The surface this binder covers is a mixed one: strand residues offer greasy and aromatic side chains beside polar ones, while helix and loop residues add more polar groups and a positive charge. It belongs to a phage head completion protein from Eubacteriales, and the binder is a nanobody, a single antibody domain that makes contact mainly through three loops, CDR1, CDR2 and CDR3. Every structure and every effect on binding described here comes from a prediction model; none was measured in a laboratory.

Target sequence: MSAIIRNFKPYTLQKRTKKQNKSGQWVYDWEDVKTIDIAIYPANYTILTSANQKYAESTNTGLTPEKDIKAEINRIYVNDNEVYEITFSNPIGKFTQLYLKQVIFNG
Starting binder sequence: EVQLVESGGGLVQAGGSLRLSCVASGIIIEFRLMAWYRQPPGNERDWVATIFYDIEDAADSVKGRFTVSRDNAKNTLYLQMNSLEPEDTATYYCWDSSLNIWGQGTLVTVSS

Here is the predicted structure of the unmutated complex.
């Protein structure tokens, strides 16, 4: 395995969970799953072309050795003001490729 | 139009070396996640090696023998294959992850 690990940084993997509130209504919340290592980079120009609209909303690409990451269920927590939504995940060899949309919260 | 074209395959004796090339047109390969896969006769495509920015990885079965690289000036992805074994006999494919496109493949036959 060729491993240049200096570009991997720890992030919290979260999953969407469905809970009943005090009124019995189903609401969604985010729960921490574990810390995972991800190498995150800006999206390539050609990912942003009109060829695939699903990828056009991505701001970043990433690579992680973590498996079982699903766009519908998971997101990447950076801090209280910043997350990455996962627009697509694709297993490749020993890694999972992630297409990510950076979401910044301002207040 | 985007195309990936592999070349460099052929018949080689066990223990020998080959360098495969994948020339890309219609995209700039720098910074892209790209990979080599291979399909042995009668089998499914198997992952061989991946390159993404400065991250390189290879399957355990070829680690230490195969090296993936790219030449950005020539817009070409390479697979250097050393110490070839008969089990490496396969059609080798270049793949771009973001567009999910494949080349037509180049056949490598390793004889004992």
């Amino acid at each position: 395995m060729s491993a240049i690990i200096r570009n991997f940084k720890p992030y919290t993997l979260q999953k969407r969970t469905k809970k009943q509130n005090k009124s019995g209504q189903w609401v969604y919340d985010w729960e921490d799953v574990k810390t995972i290592d991800i190498a995150i980079y800006p999206a390539n120009y050609t990912i942003l072309t009109s060829a695939n609209q699903k990828y056009a909303e991505s701001t970043n690409t990433g690579l992680t050795p973590e498996k079982d990451i699903k766009a519908e269920i998971n997101r990447i927590y950076v801090n209280d003001n910043e997350v990455y939504e996962i627009t697509f995940s694709n297993p490749i060899g020993k890694f999972t490729q992630l297409y990510l949309k950076q979401v910044i919260f301002n207040g | 139009e985007v195309q990936l074209v592999e070349s460099g395959g052929g018949l080689v004796q066990a223990g020998g070396s080959l360098r495969l090339s994948c020339v890309a047109s219609g995209i700039i390969i720098e910074f892209r996640l790209m990979a080599w896969y291979r399909q042995p006769p009668g089998n499914e495509r198997d992952w061989v090696a991946t390159i993404f920015y400065d991250i390189e990885d290879a399957a355990d079965s070829v680690k230490g023998r195969f090296t993936v690289s790219r030449d950005n000036a020539k817009n070409t992805l390479y697979l250097q294959m050393n110490s070839l074994e008969p089990e490496d006999t396969a059609t080798y494919y270049c793949w771009d992850s973001s567009l999910n496109i494949w080349g037509q493949g180049t056949l490598v036959t390793v004889s004992s």

Residues are numbered sequentially along each chain, not by an antibody scheme. All replacements are in the binder. Each candidate is compared with the reference, the best design so far, and its replacements are carried forward only if it is predicted to do better.

In the starting model, CDR2 does much of the work. The binder's Phe52 and Ile55 sit among target residues Tyr41, Leu63 and Phe8, Asp54 hydrogen-bonds to target Asn7 and Tyr41, and Asp57 forms a salt bridge with target Lys94. From CDR1, Leu33 meets target Ile92 and Gln97. From CDR3, Trp95 lies against target Ile92, Ser97 hydrogen-bonds to target Gln97, and Ser98 touches target Tyr99.

Does R32N/I55P/S98N reduce the binder's affinity for the target?

Prediction: Yes, affinity seems to decrease, and by a large margin. In the reference, CDR2's Ile55 nestles against target Phe8 and Leu63, CDR3's Ser98 touches target Tyr99, and CDR1's Arg32 only grazes target Asn44 and Thr46. The candidate has no reliably modelled placement, so its new contacts cannot be read. Losing Ile55's greasy side chain may contribute, but the three replacements are not separated. The starting design remains the reference.

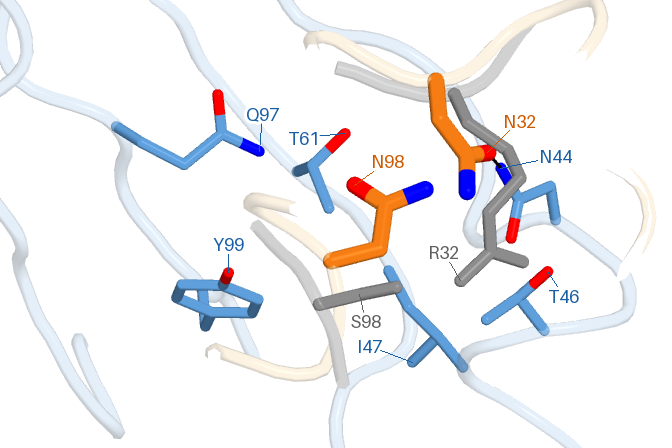
S98N and R32N near target residues Asn44, Thr46, Gln97 and Tyr99, with the old side chains grey, the new ones orange and the target's blue. Each close-up shows one of several predicted models, with close polar atoms joined by dashes; the text counts only contacts that most of the models share.

Is I27F/S97D bad news for binding?

Prediction: Yes, binding suffers plainly. Ile27 in CDR1 rests on target Thr46, and Ser97 in CDR3 hydrogen-bonds to target Gln97. The model gives no trustworthy pose for the pair of replacements, so whether Phe27 or Asp97 does the harm stays open. One possible reason is that Asp97 brings a negative charge into a neutral, polar spot. The reference is unchanged.

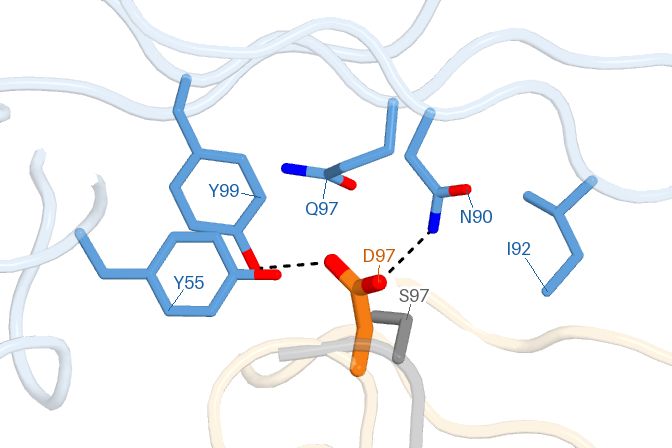
S97D beside target residues Gln97, Tyr99 and Tyr55.

Does I55S/D57N/S97A favour binding or disfavour it?

Prediction: It disfavours it, strongly. Three kinds of contact are at stake: Ile55 against target Phe8 and Leu63, Asp57's salt bridge with target Lys94, and Ser97's hydrogen bond to target Gln97. Asn57 carries no charge, so it cannot keep the salt bridge, a likely part of the loss. With no dependable pose and three changes at once, the shares cannot be divided. The starting design stays as the reference.

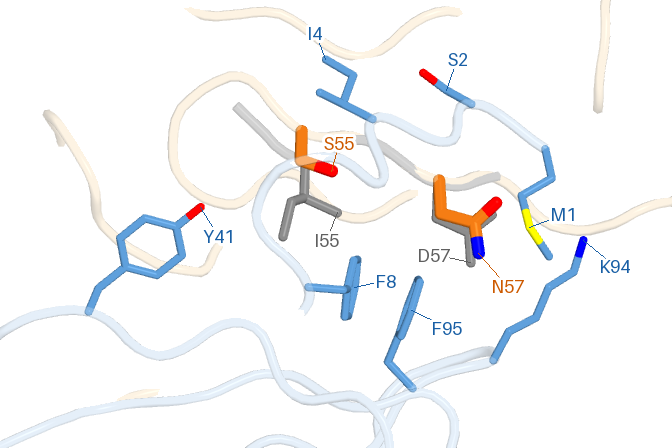
I55S and D57N, laid onto the earlier design's pose, near target residues Phe8, Lys94 and Phe95.

Does L33A/F52T reduce the binder's affinity for the target?

Prediction: Yes, affinity seems to decrease greatly. Leu33 in CDR1 touches target Ile92 and Gln97, while Phe52 in CDR2 spans target Tyr41, Thr61 and Leu63. Both replacements are smaller, and the likely cost is lost nonpolar contact in the middle of the interface. The candidate's own placement is too uncertain to show what remains, and neither change is tested alone. The reference holds.

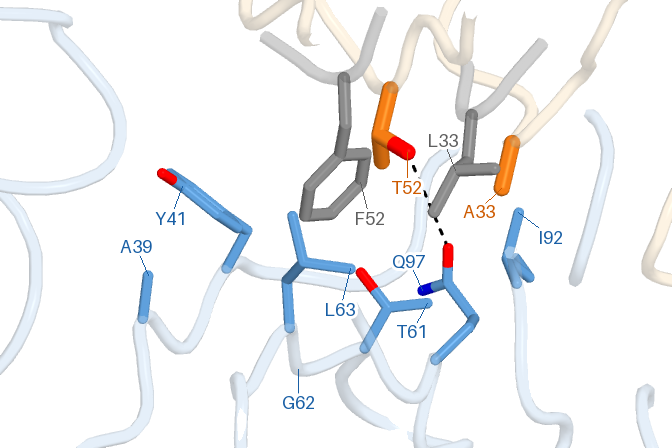
F52T and L33A with target residues Tyr41, Leu63, Ile92 and Gln97.

Is D54E/S97Q bad news for binding?

Prediction: No, good news: binding rises. Glu54 in CDR2 keeps the acidic group and its hydrogen bonds to target Asn7 and Tyr41. Gln97 in CDR3 now hydrogen-bonds to target Tyr55, Gln97 and Tyr99, where Ser97 reached only Gln97. The longer polar side chain probably helps by meeting more polar partners, though the two replacements arrive together. A backbone hydrogen bond from the binder's Glu30 to target Asn44 disappears. Both replacements are carried forward in a new reference.

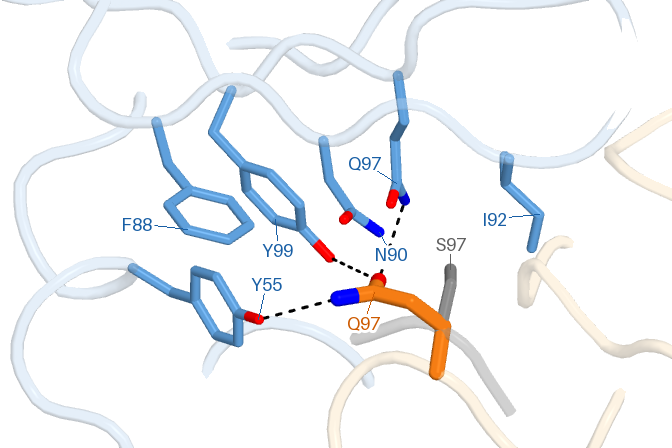
S97Q among target residues Tyr55, Gln97 and Tyr99.

Does I28Y/T50D favour binding or disfavour it?

Prediction: It disfavours it, strongly. In the reference, Ile28 in CDR1 only brushes target Thr46, and Thr50 in CDR2 only brushes target Ile92. Asp50 would place a charge beside that greasy isoleucine, a plausible reason for the drop. Tyr28 cannot be cleared of blame, since the candidate has no dependable pose. The reference keeps Ile28 and Thr50.

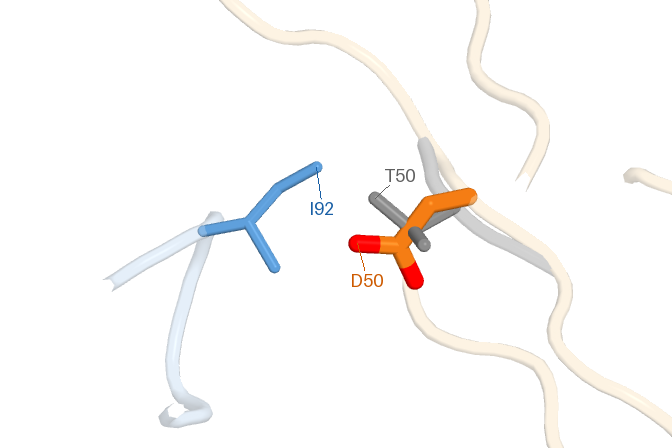
T50D, laid onto the earlier design's pose, facing target Ile92.

Does I28V/S98E reduce the binder's affinity for the target?

Prediction: No, affinity seems steady. Val28 loses the slight touch on target Thr46. At position 98, the serine's backbone hydrogen bond to target Ser50 gives way to a hydrogen bond from Glu98 to target Thr46, and contact with target Tyr55 persists. The binder's Trp47, a framework residue, also gains contact with target Lys94. The exchange of one polar contact for another may explain the even result. Neither replacement is carried forward.

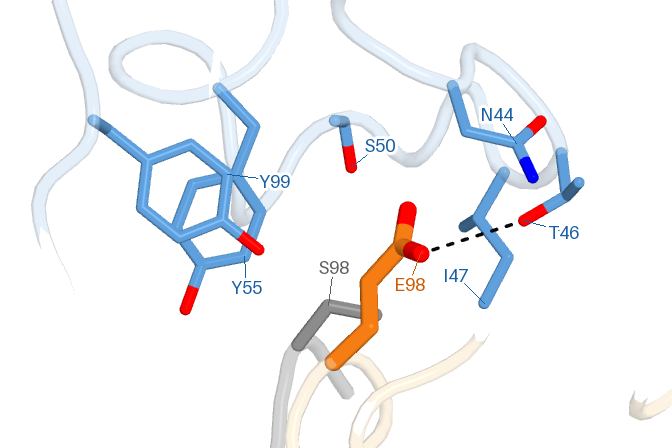
S98E near target residues Thr46, Ser50 and Tyr55.

Is L33K/F52W/L99F bad news for binding?

Prediction: Yes, binding suffers badly. Leu33 touches target Ile92 and Gln97, Phe52 meets target Tyr41, Gly62 and Leu63, and Leu99 in CDR3 makes only marginal contact with target Ser50 and Ala51. Lys33 would set a positive charge against Ile92, a likely penalty. The bulkier Trp52 and Phe99 may matter too, but no reliable pose separates the three. The reference stands.

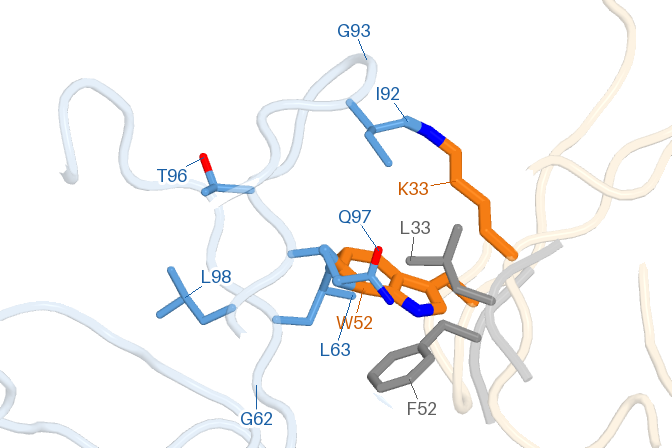
F52W and L33K near target residues Gly62, Leu63, Ile92 and Gln97.

Does I28V/Y53W/S98L favour binding or disfavour it?

Prediction: Neither, it seems. Trp53 in CDR2 keeps contact with target Tyr41 and adds Pro42, but gives up the tyrosine's hydrogen bond to Pro42's backbone. Leu98 drops the backbone hydrogen bond to target Ser50 and instead touches Thr46, Ile47 and Tyr55. Val28 again has no lasting contact. Greasy contact gained may roughly offset hydrogen bonds lost. The reference is kept.

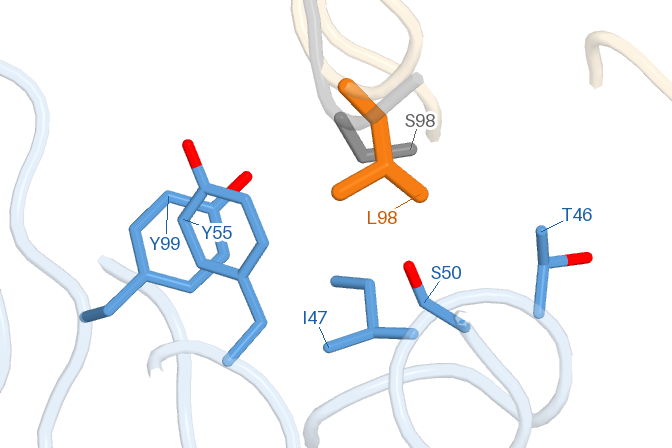
S98L near target residues Thr46, Ile47, Ser50 and Tyr55.

Does T50I/A58V reduce the binder's affinity for the target?

Prediction: No, affinity seems to increase. Thr50 merely brushes target Ile92, whereas Ile50 lies against Leu63, Ile92 and Phe95. That nonpolar match is the likeliest help, though A58V comes with it. Val58, at the end of CDR2, keeps the backbone hydrogen bond to target Lys94. Trp47 gains contact with Lys94, while Ile55 loses Phe95 and Asp57 loses a hydrogen bond to Lys94's backbone. Ile50 and Val58 join Glu54 and Gln97 in the new reference.

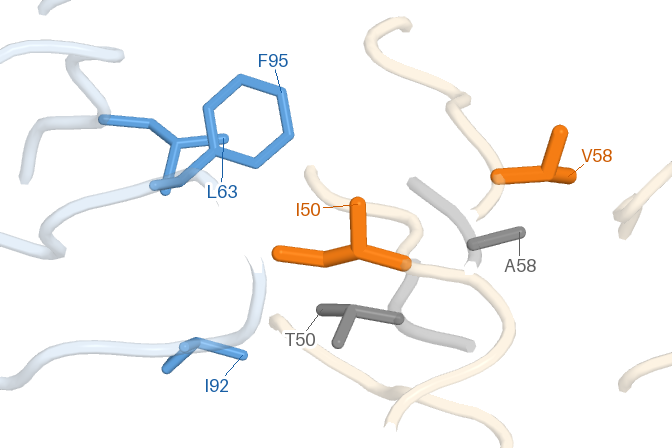
T50I and A58V, with target residues Leu63, Ile92 and Phe95.

Is I50V/E54I bad news for binding?

Prediction: Yes, binding suffers badly. Ile50 touches target Leu63, Ile92 and Phe95, and Glu54 hydrogen-bonds to target Tyr41. The side chain of Ile54 cannot form that hydrogen bond, which may be the larger problem, since Val50 is still greasy and only slightly smaller. The pair is not separated, however, and its pose is unreliable. The reference retains Ile50 and Glu54.

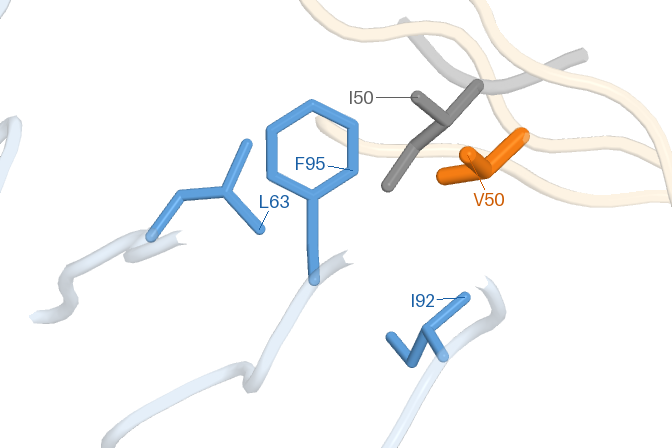
I50V beside target residues Leu63, Ile92 and Phe95.

Does F31Y/F52Y/V58T favour binding or disfavour it?

Prediction: It disfavours it, strongly. Yet many contacts survive. Tyr52 still meets target Tyr41 and Leu63 and adds hydrogen bonds to Thr61 and to the backbone of Gly62. Thr58 keeps its backbone hydrogen bond to target Lys94, and Gln97 gains target Ile92. The visible loss is in CDR1, where Phe31's contact with target Tyr45 shrinks to a light touch on Asn44. These contacts do not explain so large a fall. The reference is unchanged.

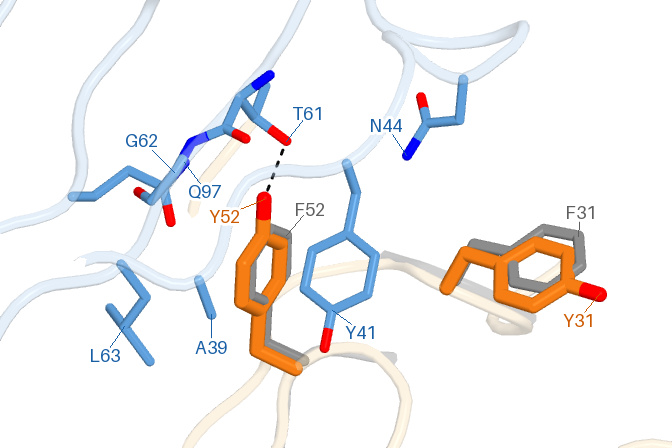
F52Y and F31Y near target residues Tyr41, Asn44, Thr61 and Leu63.

Does R32Q/E54S/Q97H reduce the binder's affinity for the target?

Prediction: Yes, affinity seems to decrease greatly. His97 keeps a hydrogen bond to target Gln97 and touches Asn90 and Ile92, but loses Tyr55 and Tyr99. Ser54 hydrogen-bonds to target Asn7 instead of Tyr41, and Gln32 only skims target Ile47. Nearby, Phe31 gains Asn44, and Ser98 gains hydrogen bonds to Tyr55 and Tyr99. The lost polar partners of Gln97 may outweigh these gains, but the changes are entangled. The reference remains.

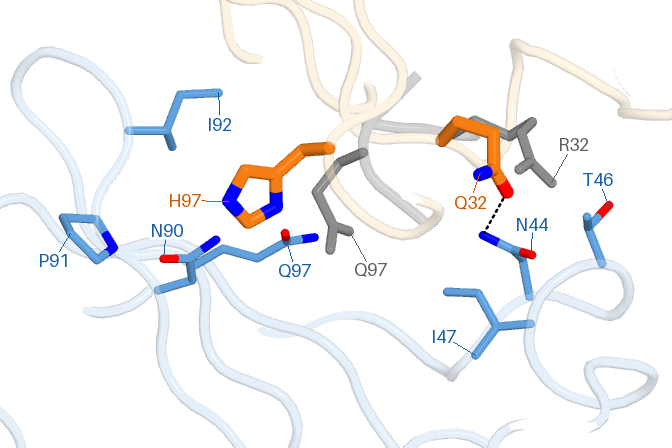
Q97H and R32Q near target residues Ile47, Asn90, Ile92 and Gln97.

Is F31L/I55P/D57R bad news for binding?

Prediction: Yes, binding suffers badly. Phe31 touches target Tyr45, Ile55 fits against target Phe8 and Leu63, and Asp57 pairs with target Lys94. Arg57 would turn that attraction into repulsion between two positive charges, a probable contributor. Leu31 and Pro55 may add to the damage, and the candidate's placement is too unsure to tell. The reference keeps all three original residues.

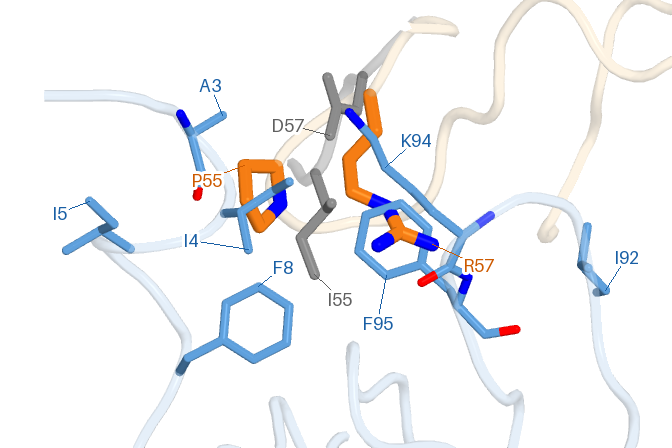
I55P and D57R, laid onto the earlier design's pose, near target residues Phe8, Lys94 and Phe95.

Does I28F/R32Q/S98P favour binding or disfavour it?

Prediction: It favours it. Gln32 hydrogen-bonds to target Asn44 and touches Thr46, where Arg32 made only faint contact. Pro98 moves from target Tyr55 to Ile47. Phe31 gains a backbone hydrogen bond to Asn44, and Leu99 gains Thr46, while Tyr53 loses its hydrogen bond to Pro42's backbone. Phe28 has no steady contact of its own. The new polar contacts around Asn44 may help, but credit belongs to the set. All three replacements enter the new reference.

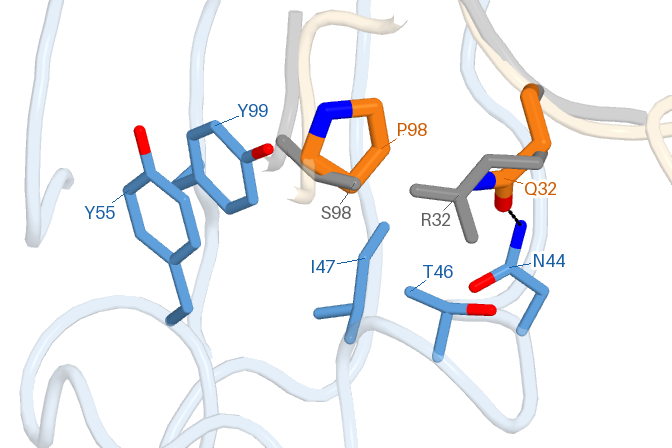
S98P and R32Q near target residues Asn44, Thr46, Ile47 and Tyr55.

Does Q32L/Y53F/W95F reduce the binder's affinity for the target?

Prediction: Yes, affinity seems to decrease greatly. Leu32 loses the hydrogen bond to target Asn44, and Phe95 loses the tryptophan's contact with target Ile92. Phe53 still touches target Tyr41. Elsewhere, Phe31's backbone hydrogen bond to Asn44 goes, as do Gln97's hydrogen bonds to Tyr55 and Gln97. New contacts from Ile27 and Pro98 do not make up for this. A greasy side chain at 32 probably suits polar Asn44 poorly, though three changes share the result. The reference stands.

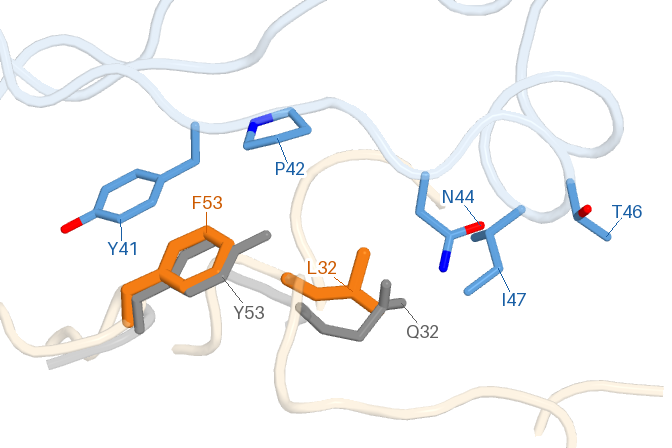
Q32L and Y53F near target residues Tyr41, Asn44, Thr46 and Ile47.

Is Q32Y/Y53K bad news for binding?

Prediction: Yes, binding suffers badly. Tyr32 still touches target Thr46 but loses the hydrogen bond to Asn44. Lys53 stays against target Tyr41. Around them, Phe52 lets go of Thr61 and Gly62, and Gln97 loses its hydrogen bond to target Gln97, while Phe31 gains Asn44 and Glu54 gains contact with Tyr41. Fewer polar links may explain part of the fall, but not which replacement causes it. The reference does not change.

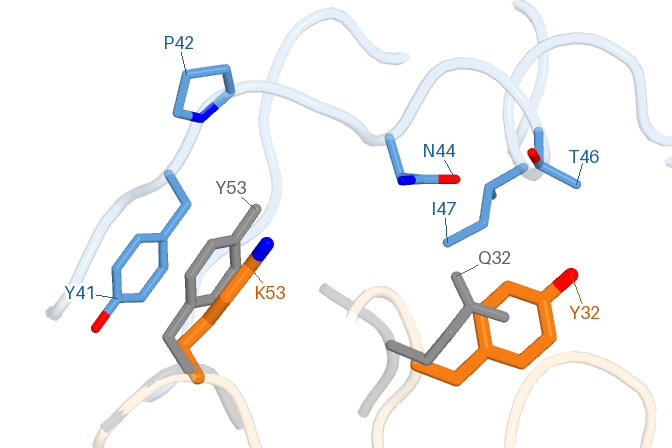
Q32Y and Y53K near target residues Tyr41, Asn44 and Thr46.

Does F31S/Q32E/I50M favour binding or disfavour it?

Prediction: Neither, it seems. Ser31 keeps the backbone hydrogen bond to target Asn44 and adds another hydrogen bond to it. Glu32 hydrogen-bonds to Asn44 and Thr46. Met50 holds target Leu63 and Ile92 but loses Phe95, and Phe52 loses Thr61 and Gly62. Polar gains in CDR1 may balance nonpolar losses in CDR2. Even so, the candidate offers no predicted advantage, and the reference is kept.

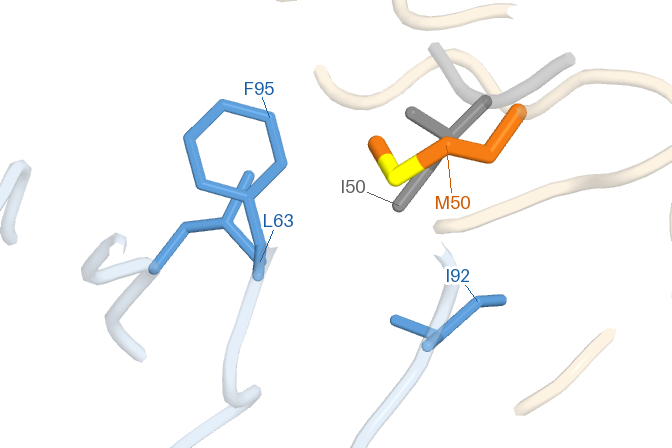
I50M with target residues Leu63, Ile92 and Phe95.

Does L33S/F52M reduce the binder's affinity for the target?

Prediction: Yes, affinity seems to decrease greatly. Leu33 meets target Ile92 and Gln97, and Phe52 covers Tyr41, Thr61, Gly62 and Leu63. Ser33 is small and polar, so it probably leaves Ile92 poorly covered. Met52 remains greasy but lacks the aromatic ring. Without a dependable pose, the two effects cannot be split. The reference keeps Leu33 and Phe52.

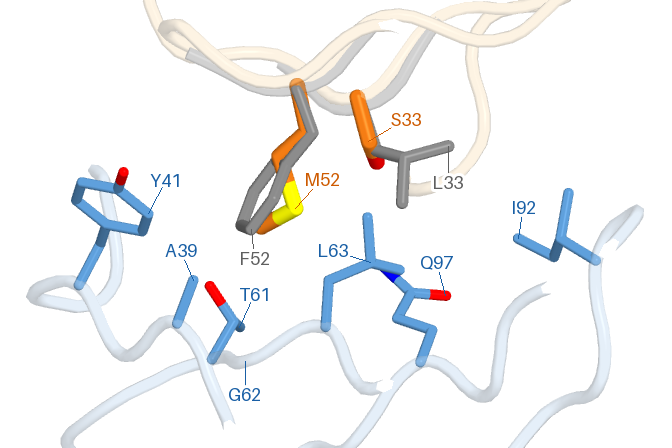
F52M and L33S, laid onto the earlier design's pose, near target residues Tyr41, Leu63, Ile92 and Gln97.

The best design overall is therefore the reference set by I28F/R32Q/S98P, which also carries D54E/S97Q and T50I/A58V. It is predicted to bind far better than the starting design, and its interface is modelled with confidence.

Final binder sequence: EVQLVESGGGLVQAGGSLRLSCVASGIFIEFQLMAWYRQPPGNERDWVAIIFYEIEDVADSVKGRFTVSRDNAKNTLYLQMNSLEPEDTATYYCWDQPLNIWGQGTLVTVSS

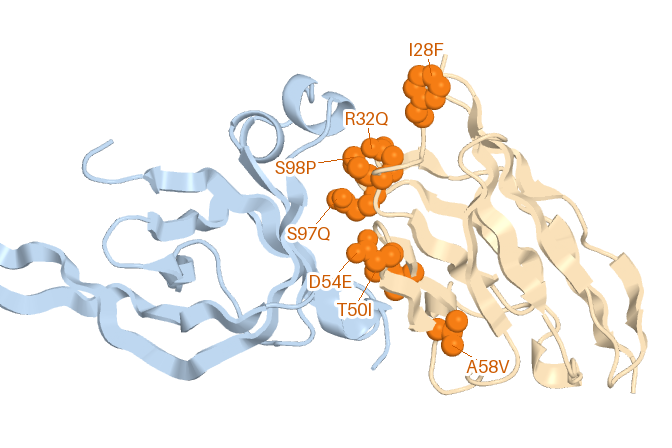
The whole final complex, with the target pale blue, the binder pale orange and the side chains that differ from the start shown as orange spheres.

What does this target want from a binder? The predictions favour a greasy centre. Leu33, Phe52 and Ile55 contact the strand residues and Phe8, and every candidate that alters any of them falls far behind, though always with other changes present. Position 50 suits a nonpolar side chain facing Leu63 and Ile92: isoleucine appears in a gain and methionine in an even result, while aspartate appears in a large loss. Trp95 covers Ile92, and its one replacement, by phenylalanine, comes in a losing set.

Around that centre, the predictions favour matched polar groups. Position 57 should stay acidic to pair with Lys94, and position 54 does best as glutamate, near Asn7 and Tyr41. Glutamine at 97 reaches Tyr55, Gln97 and Tyr99; aspartate, alanine and histidine there all belong to losing sets. At 32, glutamine or glutamate can hydrogen-bond to Asn44, but glutamine also appears in a loss, so it is no guarantee.

Other positions look more forgiving. Position 98 accepts glutamate or leucine without a predicted change, and proline within a gain. Position 28 has little direct contact, and tryptophan at 53 is tolerated. What to avoid, on this evidence, is charge against Ile92, loss of the acid facing Lys94, and trimming the greasy core. Since replacements nearly always travel together, each of these lessons is a lead to test singly.